The target is a CBS domain-containing protein from Myxococcia, and the sequence used may represent a single domain.

Target sequence: MRRSSTASAAARWHRPRLSSASGGPMKISELMTRTVQVCQPTDTLDCAAQLMWDNDIGVLVVVDETGQVVGMITDRDICMAAYTCGTALHDIAISHAMAKHVVACSADDSDDTAEALMAKHKVRRIPVVDEVNHPVGILSINDLACTMARGRDIPASKVAGTLAAICEHRQAPSSRKAASA

Starting minibinder, 75 residues: HLSEEEREVLRLVRQLEILSYIFRLLITAGDPPGDMREKVRKLFERVREKFPEEGAEALAMMERQAEEAFARADQ

Folding the sequences together gives this model.
């Protein structure tokens, strides 16, 4: 019920640059969180949960023996796996619960690229990889919002638009109404 | 000084972080037997401790999601 506040905020920030980004594109390397917690597909969910707890994070990047990204796992994924399997977390492999179709970006990409990927794939976090697919960071909608708050070159309308697009998939009318009814 | 739009965006992103923290607390609750509602109540107390300004909104959002999840499980 707060559509009017969004419209009024957009009117206040009517100074977006018409070029590739507001004030020029920022590189993902300037925005991303560089401390990446990783795990392996053969590790168990209790190990993943412990890493998330110890580091106050909700996502891990899953890597193979060569260090290449093969998946991502979130706190929500662990909860869903625990519910559906009905066994202890130490009996469930990360590979069982992880997302295997990982959308990644490069540290040299612009923030526009990352935002487009977040919107298209309805994800709020994207691993950042180097040329051999090793993780070097994670970029999240939170990183974008924090950069906006510091007065950098990311306008609020851009972050809000990306967030709205991420949330849009939860309103798919036919499948969602059939599932939740 | 942040604009009204910037504050609103930050509140929404913060609510997503609170939701993620709630999932991590549910994980630490493990496989609770029949006293899930009490464990959920204690979880919300810890969420309010960690996010004192946004805890009430997170509780309302989580309660709605938990009710939907319990309703699906009953079917």
């Amino acid at each position: 019920m707060r559509r009017s506040s969004t419209a009024s905020a957009a009117a206040r920030w009517h100074r977006p640059r018409l070029s590739s980004a507001s004030g020029g594109p920022m590189k993902i390397s300037e925005l991303m969180t560089r401390t990446v917690q990783v795990c392996q597909p053969t590790d168990t969910l209790d190990c993943a949960a412990q890493l998330m707890w110890d580091n106050d994070i909700g996502v891990l990047v899953v890597v193979d023996e060569t260090g290449q990204v093969v998946g991502m796992i979130t706190d929500r994924d662990i909860c869903m796996a625990a519910y559906t399997c009905g066994t202890a977390l130490h009996d469930i492999a990360i590979s069982h619960a992880m997302a295997k179709h990982v959308v990644a970006c490069s540290a040299d990409d612009s923030d526009d690229t990352a935002e487009a990927l977040m919107a298209k794939h309805k994800v709020r976090r994207i691993p950042v990889v180097d040329e051999v697919n090793h993780p070097v960071g994670i970029l999240s909608i939170n990183d974008l919002a924090c950069t906006m708050a510091r007065g950098r070159d990311i306008p609020a309308s851009k972050v809000a638009g990306t967030l709205a697009a991420i949330c849009e998939h939860r309103q798919a009318p036919s499948s969602r109404k059939a599932a939740s009814a | 000084h942040l604009s009204e739009e910037e504050r609103e965006v930050l509140r929404l992103v913060r609510q997503l972080e609170i939701l993620s923290y709630i999932f991590r607390l549910l994980i630490t609750a493990g496989d609770p037997p029949g006293d899930m509602r009490e464990k959920v109540r204690k979880l919300f107390e810890r969420v309010r401790e960690k996010f004192p300004e946004e805890g009430a909104e997170a509780l309302a959002m989580m309660e709605r999601q938990a009710e939907e999840a319990f309703a699906r499980a009953d079917q």

The target's site is largely helical. It combines a nonpolar stretch, including Ile141, Ala145, Met148 and Leu163, with a mixed region where Asp56, Asp75 and Arg76 lie near Trp53, Ile78 and Cys79. The binder's first helix spans both.

All structures and shifts in binding described here are predicted by computation rather than measured. Each step modifies the incumbent, the best design so far.

## Step 1: Glu8Lys/Phe23Trp

Following Glu8Lys/Phe23Trp, the complex is predicted to be less stable. In the binder's first helix, Glu8 has no consistent target contact, while Phe23 rests against target Asp75, Arg76 and Cys79. The variant cannot be placed reliably. The larger indole may fit poorly, but the charge reversal could also contribute. Neither change is kept.

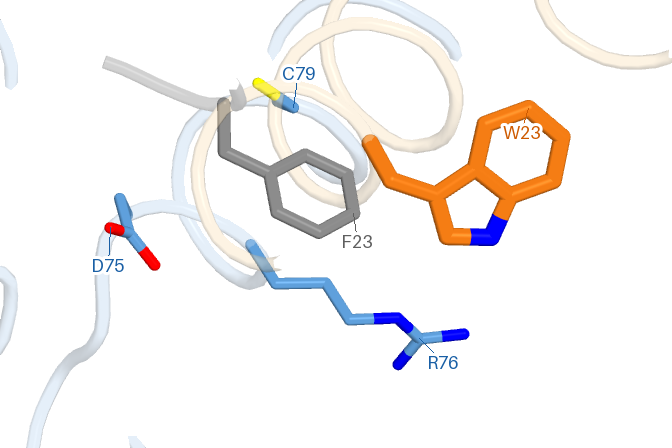
Phe23Trp is overlaid on the earlier pose, with the old side chain gray, the new one orange, and target Asp75, Arg76 and Cys79 blue. These views use one predicted model apiece and draw its polar contacts as dashes; the discussion ignores those that don't recur across predictions.

## Step 2: Arg24Leu/Ile27Arg

The Arg24Leu/Ile27Arg variant shows a loss of predicted affinity and is discarded. Binder Arg24 forms salt bridges with target Asp56 and Asp75 and a hydrogen bond to the Ile57 backbone. A helical turn away, binder Ile27 meets target Asp75, Ile78 and Cys79. No dependable pose emerges, plausibly because leucine cannot pair with the acids and the new arginine faces partly nonpolar surroundings.

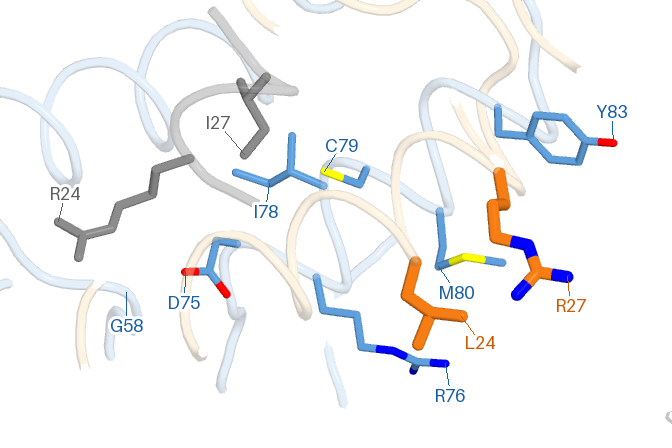
Arg24Leu/Ile27Arg is overlaid on the earlier pose near target Asp75, Ile78 and Cys79.

## Step 3: Leu12Ala/Arg24Gln

With Leu12Ala/Arg24Gln, predicted binding moves downward, and the incumbent stands. Alanine shortens a side chain that touches target Leu163, while glutamine can donate hydrogen bonds but lacks arginine's charge. Either loss could matter, and the variant's placement is too uncertain to distinguish them.

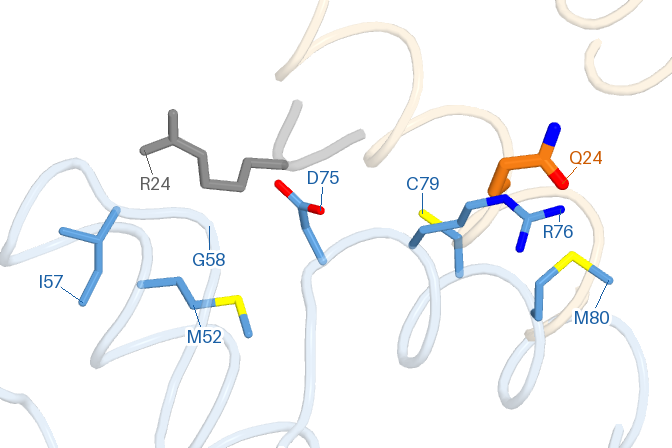
Arg24Gln is overlaid on the earlier pose near target Met52, Ile57 and Asp75.

## Step 4: Gly30Ala/Asp31Gly

Gly30Ala/Asp31Gly improves on the incumbent's computed affinity, and both changes are carried forward. Neither original residue, at the junction of the first helix and the following loop, holds a target contact. Ala30 now grazes target Ala82, while Gly31 stays clear.

Elsewhere, binder Tyr21 gains a hydrogen bond to target Asp56, and binder Lys39 replaces Leu25 and Thr28 against target Trp53. Binder Glu17 loses its hydrogen bond to target Asn142. Helix-favoring alanine beside flexible glycine may let the binder settle differently.

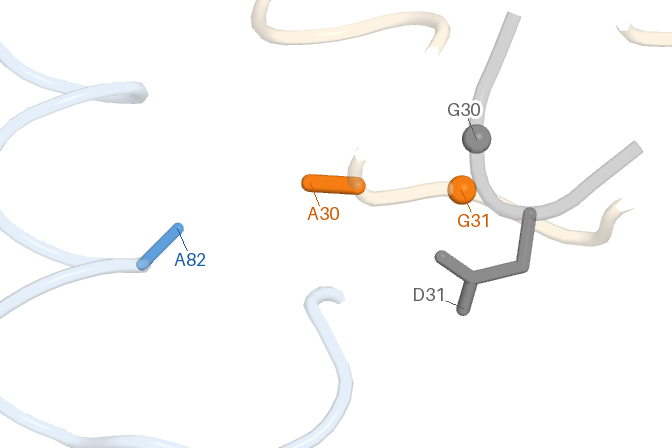
Gly30Ala/Asp31Gly is shown near target Ala82, with the old binder overlaid on the new pose.

## Step 5: Ala29Leu

With Ala29Leu, predicted binding rises sharply, making this variant the incumbent. Neither side chain at this first-helix position consistently touches the target, so direct contacts do not explain the gain. Better packing within the binder is one possibility.

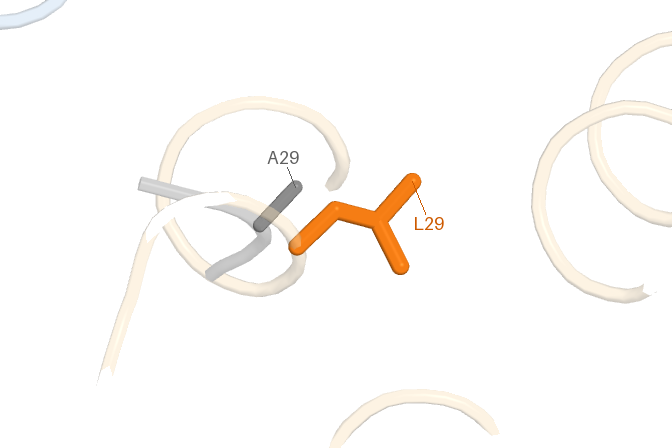
Ala29Leu is shown with no target residue close enough to draw.

## Step 6: Ile27Val/Lys50Glu

The binder receives Ile27Val/Lys50Glu, and modelled binding is impaired. The shorter valine retains target Ile78 and Cys79 but no longer reaches Asp75. In the binder's second helix, Glu50 forfeits lysine's salt bridge to target Asp56, and Arg46 loses a hydrogen bond to the target's Trp53 backbone. New packing between binder Leu26 and target Cys79 apparently fails to compensate, and the pair is dropped.

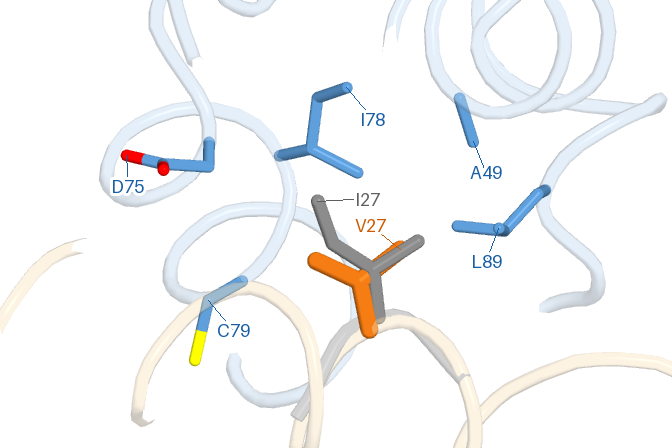
Ile27Val is shown near target Asp75, Ile78 and Cys79, with the old binder overlaid on the new pose.

## Step 7: Glu17Gln

Following Glu17Gln, the complex is predicted to be about equally stable. In the incumbent, binder Glu17 again forms a hydrogen bond with target Asn142 and lies against it. Glutamine preserves both interactions, suggesting that this neutral partner does not require a charge. Glu17 stays.

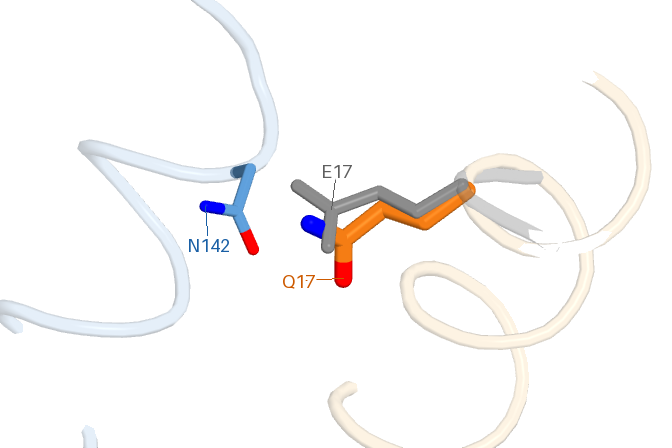
Glu17Gln is shown beside target Asn142.

## Step 8: Val13His/Arg24Glu

The Val13His/Arg24Glu variant suffers a large loss of predicted affinity and is rejected. Binder Val13 sits against target Ile141, Asn142 and Ala145, where histidine may be too bulky or polar. Glutamate at binder position 24 would face target Asp56 and Asp75, likely turning attraction into repulsion. Both explanations are tentative because the variant has no reliable pose.

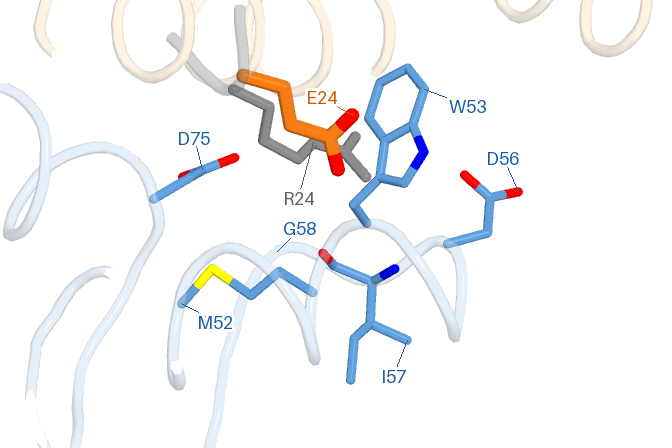
Arg24Glu is shown near target Asp56, Ile57 and Asp75.

## Step 9: Leu16Trp/Arg24Leu

With Leu16Trp/Arg24Leu, computed binding moves steeply downward, and neither change is retained. Binder Trp16 keeps leucine's contact with target Arg124 and adds Ile166 and Cys167. Binder Leu24 reaches target Trp53, but arginine's salt bridges and backbone hydrogen bond disappear. The added nonpolar contact seems a poor substitute for that polar network.

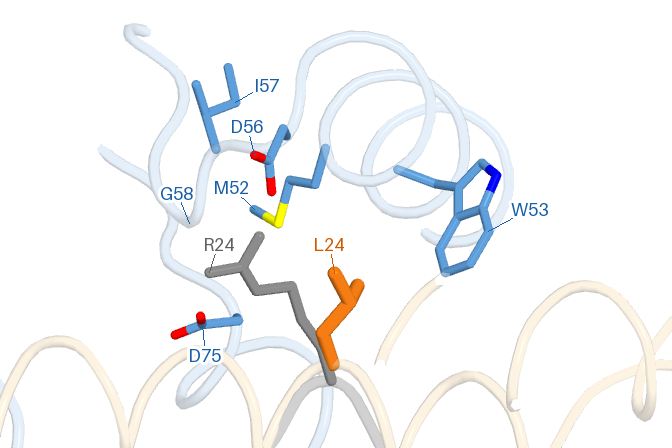
Arg24Leu is shown near target Trp53, Asp56, Ile57 and Asp75.

## Step 10: Phe23Asp/Asp35Gly

Phe23Asp/Asp35Gly improves predicted affinity and becomes the incumbent. Binder Asp23 gives up phenylalanine's contact with target Cys79 but forms a salt bridge with Arg76, despite the nearby negative charge of Asp75. Binder loop position 35 has no lasting target contact before or after.

Binder Val13, Leu16 and Leu26 also gain packing against target Leu163, Cys167 and Cys79, respectively. The salt bridge is a plausible contributor, but its effect cannot be separated from the loop change.

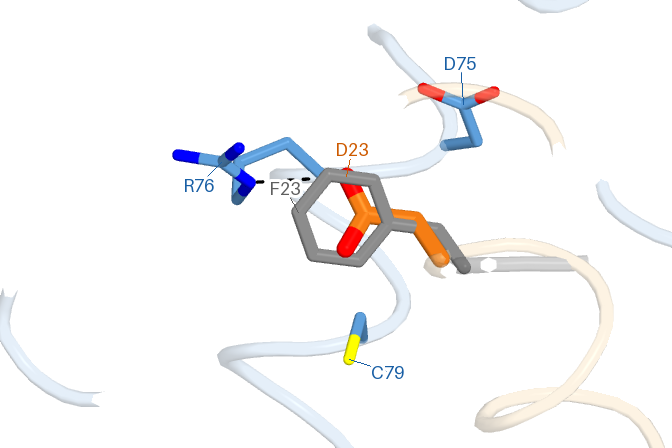
Phe23Asp is shown near target Asp75, Arg76 and Cys79.

## Step 11: Tyr21Phe/Arg46Met

With Tyr21Phe/Arg46Met, expected binding falls sharply, and the incumbent remains. Binder Tyr21 and Arg46 engage target Asp56 from different helices, through a hydrogen bond and a salt bridge, respectively. Arg46 also bonds to the target's Trp53 backbone. Both replacements simply lie against Trp53, suggesting that the lost polar groups matter more than nonpolar coverage of this ring.

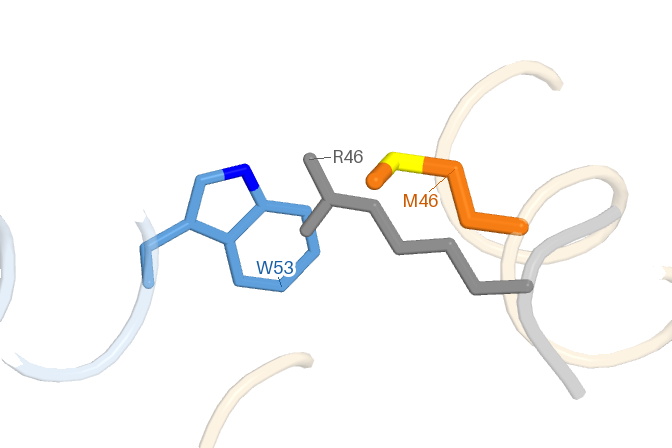
Arg46Met is shown beside target Trp53, with the old binder overlaid on the new pose.

## Step 12: Glu4Pro

The binder receives Glu4Pro, with essentially no net effect on predicted binding. Neither residue steadily engages the target, and proline is often tolerated near the start of a helix. Some binder packing against target Leu163 and Cys167 is lost without evident cost. The change is not adopted.

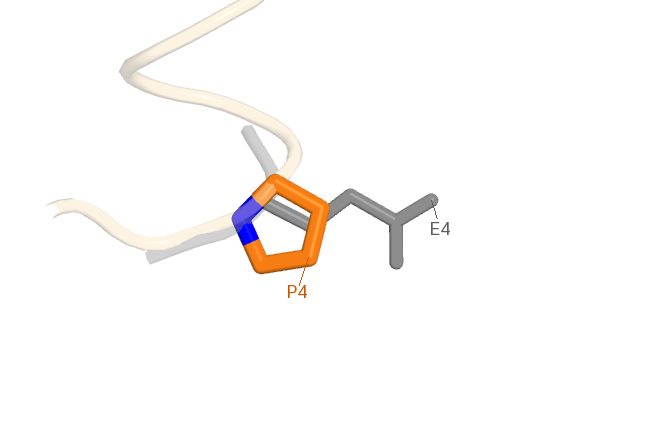
Glu4Pro is shown with no target residue near enough to include.

## Step 13: Leu10Ser

Following Leu10Ser, the modelled complex is far less stable, so leucine stays. Binder Leu10 covers target Ala145, Met148 and Ala149, whereas the serine variant has no trustworthy placement. This isolated change suggests that a small polar side chain cannot replace leucine on that hydrophobic patch.

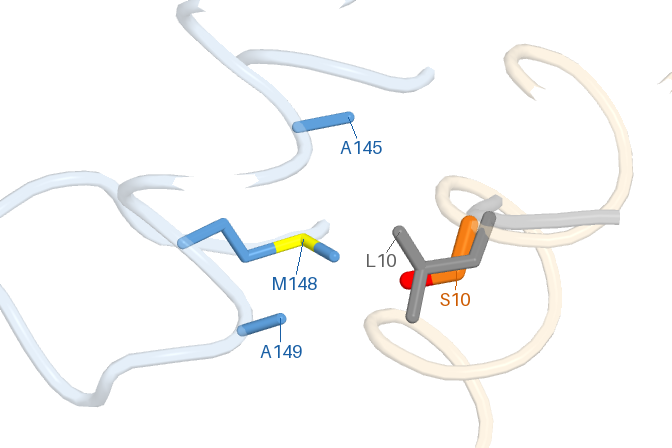
Leu10Ser is overlaid on the earlier pose near target Ala145, Met148 and Ala149.

## Step 14: Leu12Phe/Ile27Lys

The Leu12Phe/Ile27Lys variant shows a large loss of predicted affinity and is set aside. Its binding geometry is unresolved. Phenylalanine may crowd target Leu163, which leucine contacts, while lysine brings charge to isoleucine's place beside target Ile78 and Cys79. Either could be responsible.

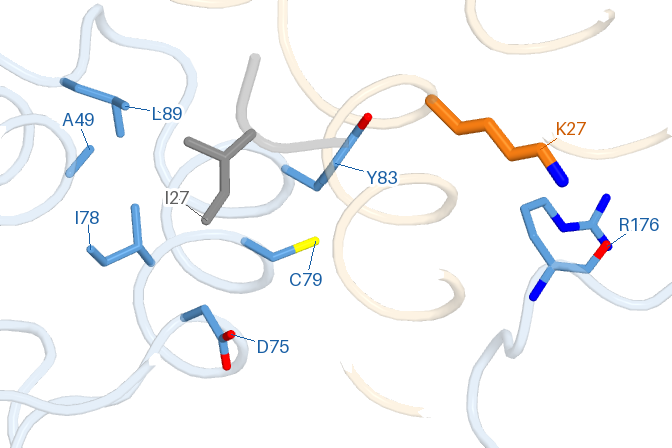
Ile27Lys is overlaid on the earlier pose near target Asp75, Ile78 and Cys79.

## Step 15: Val13Ile/Arg46Gln

With Val13Ile/Arg46Gln, predicted binding moves far downward, and both changes are discarded. Binder Ile13 retains target Ile141, Asn142 and Leu163 but loses Ala145. Binder Gln46 keeps none of arginine's contacts with target Trp53 and Asp56. Together with step 11, this points toward a role for Arg46, although neither step isolates it.

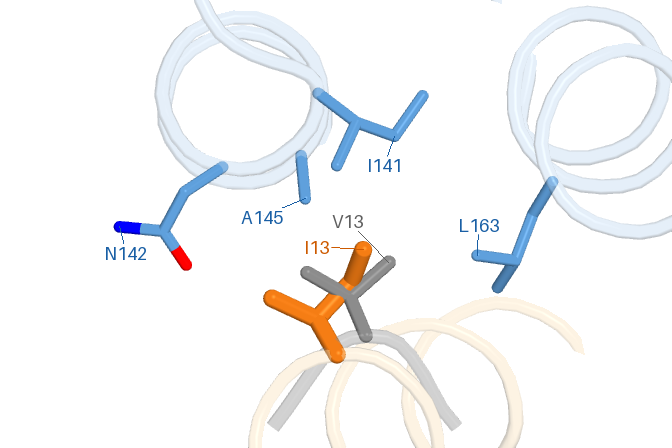
Val13Ile is shown near target Ile141, Asn142, Ala145 and Leu163.

## Final design and target preferences

The best design comes from step 10 and carries Phe23Asp/Ala29Leu/Gly30Ala/Asp31Gly/Asp35Gly. Its predicted binding is far better than the starting design's, and its interface is modelled with confidence.

Final sequence: HLSEEEREVLRLVRQLEILSYIDRLLITLAGPPGGMREKVRKLFERVREKFPEEGAEALAMMERQAEEAFARADQ

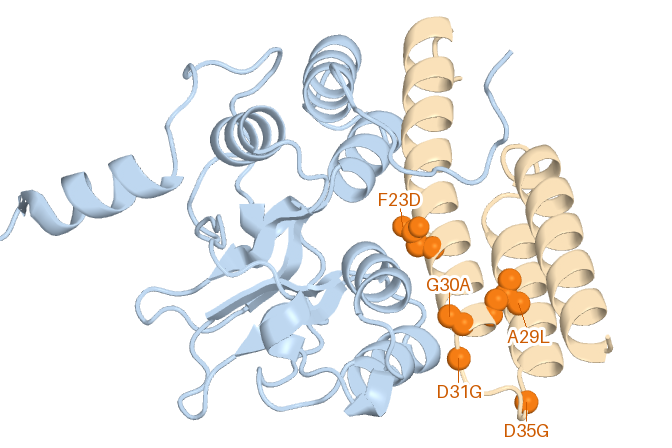
The final complex shows the target in pale blue and the binder in pale orange, with side chains that differ from the start as orange spheres.

The predictions favor a first helix presenting aliphatic Val9, Leu10, Leu12, Val13 and Leu16 to the target's nonpolar stretch, and Ile27 to target Ile78 and Cys79. They also favor binder Arg24 bridging target Asp56 and Asp75, with binder Tyr21, Arg46 and Lys50 further engaging Asp56. Binder position 17 accepts either glutamate or glutamine opposite target Asn142.

Binder Leu29 improves predicted binding without a steady target contact. Binder Asp23, facing target Arg76, is favored together with Gly35, as is Ala30 with Gly31.

The predictions argue most directly against a small polar residue at binder position 10. Paired changes also caution against removing positive charge at positions 24, 46 or 50, dropping the hydroxyl at 21, resizing 12 or 13, and placing a shorter or positively charged side chain at 27.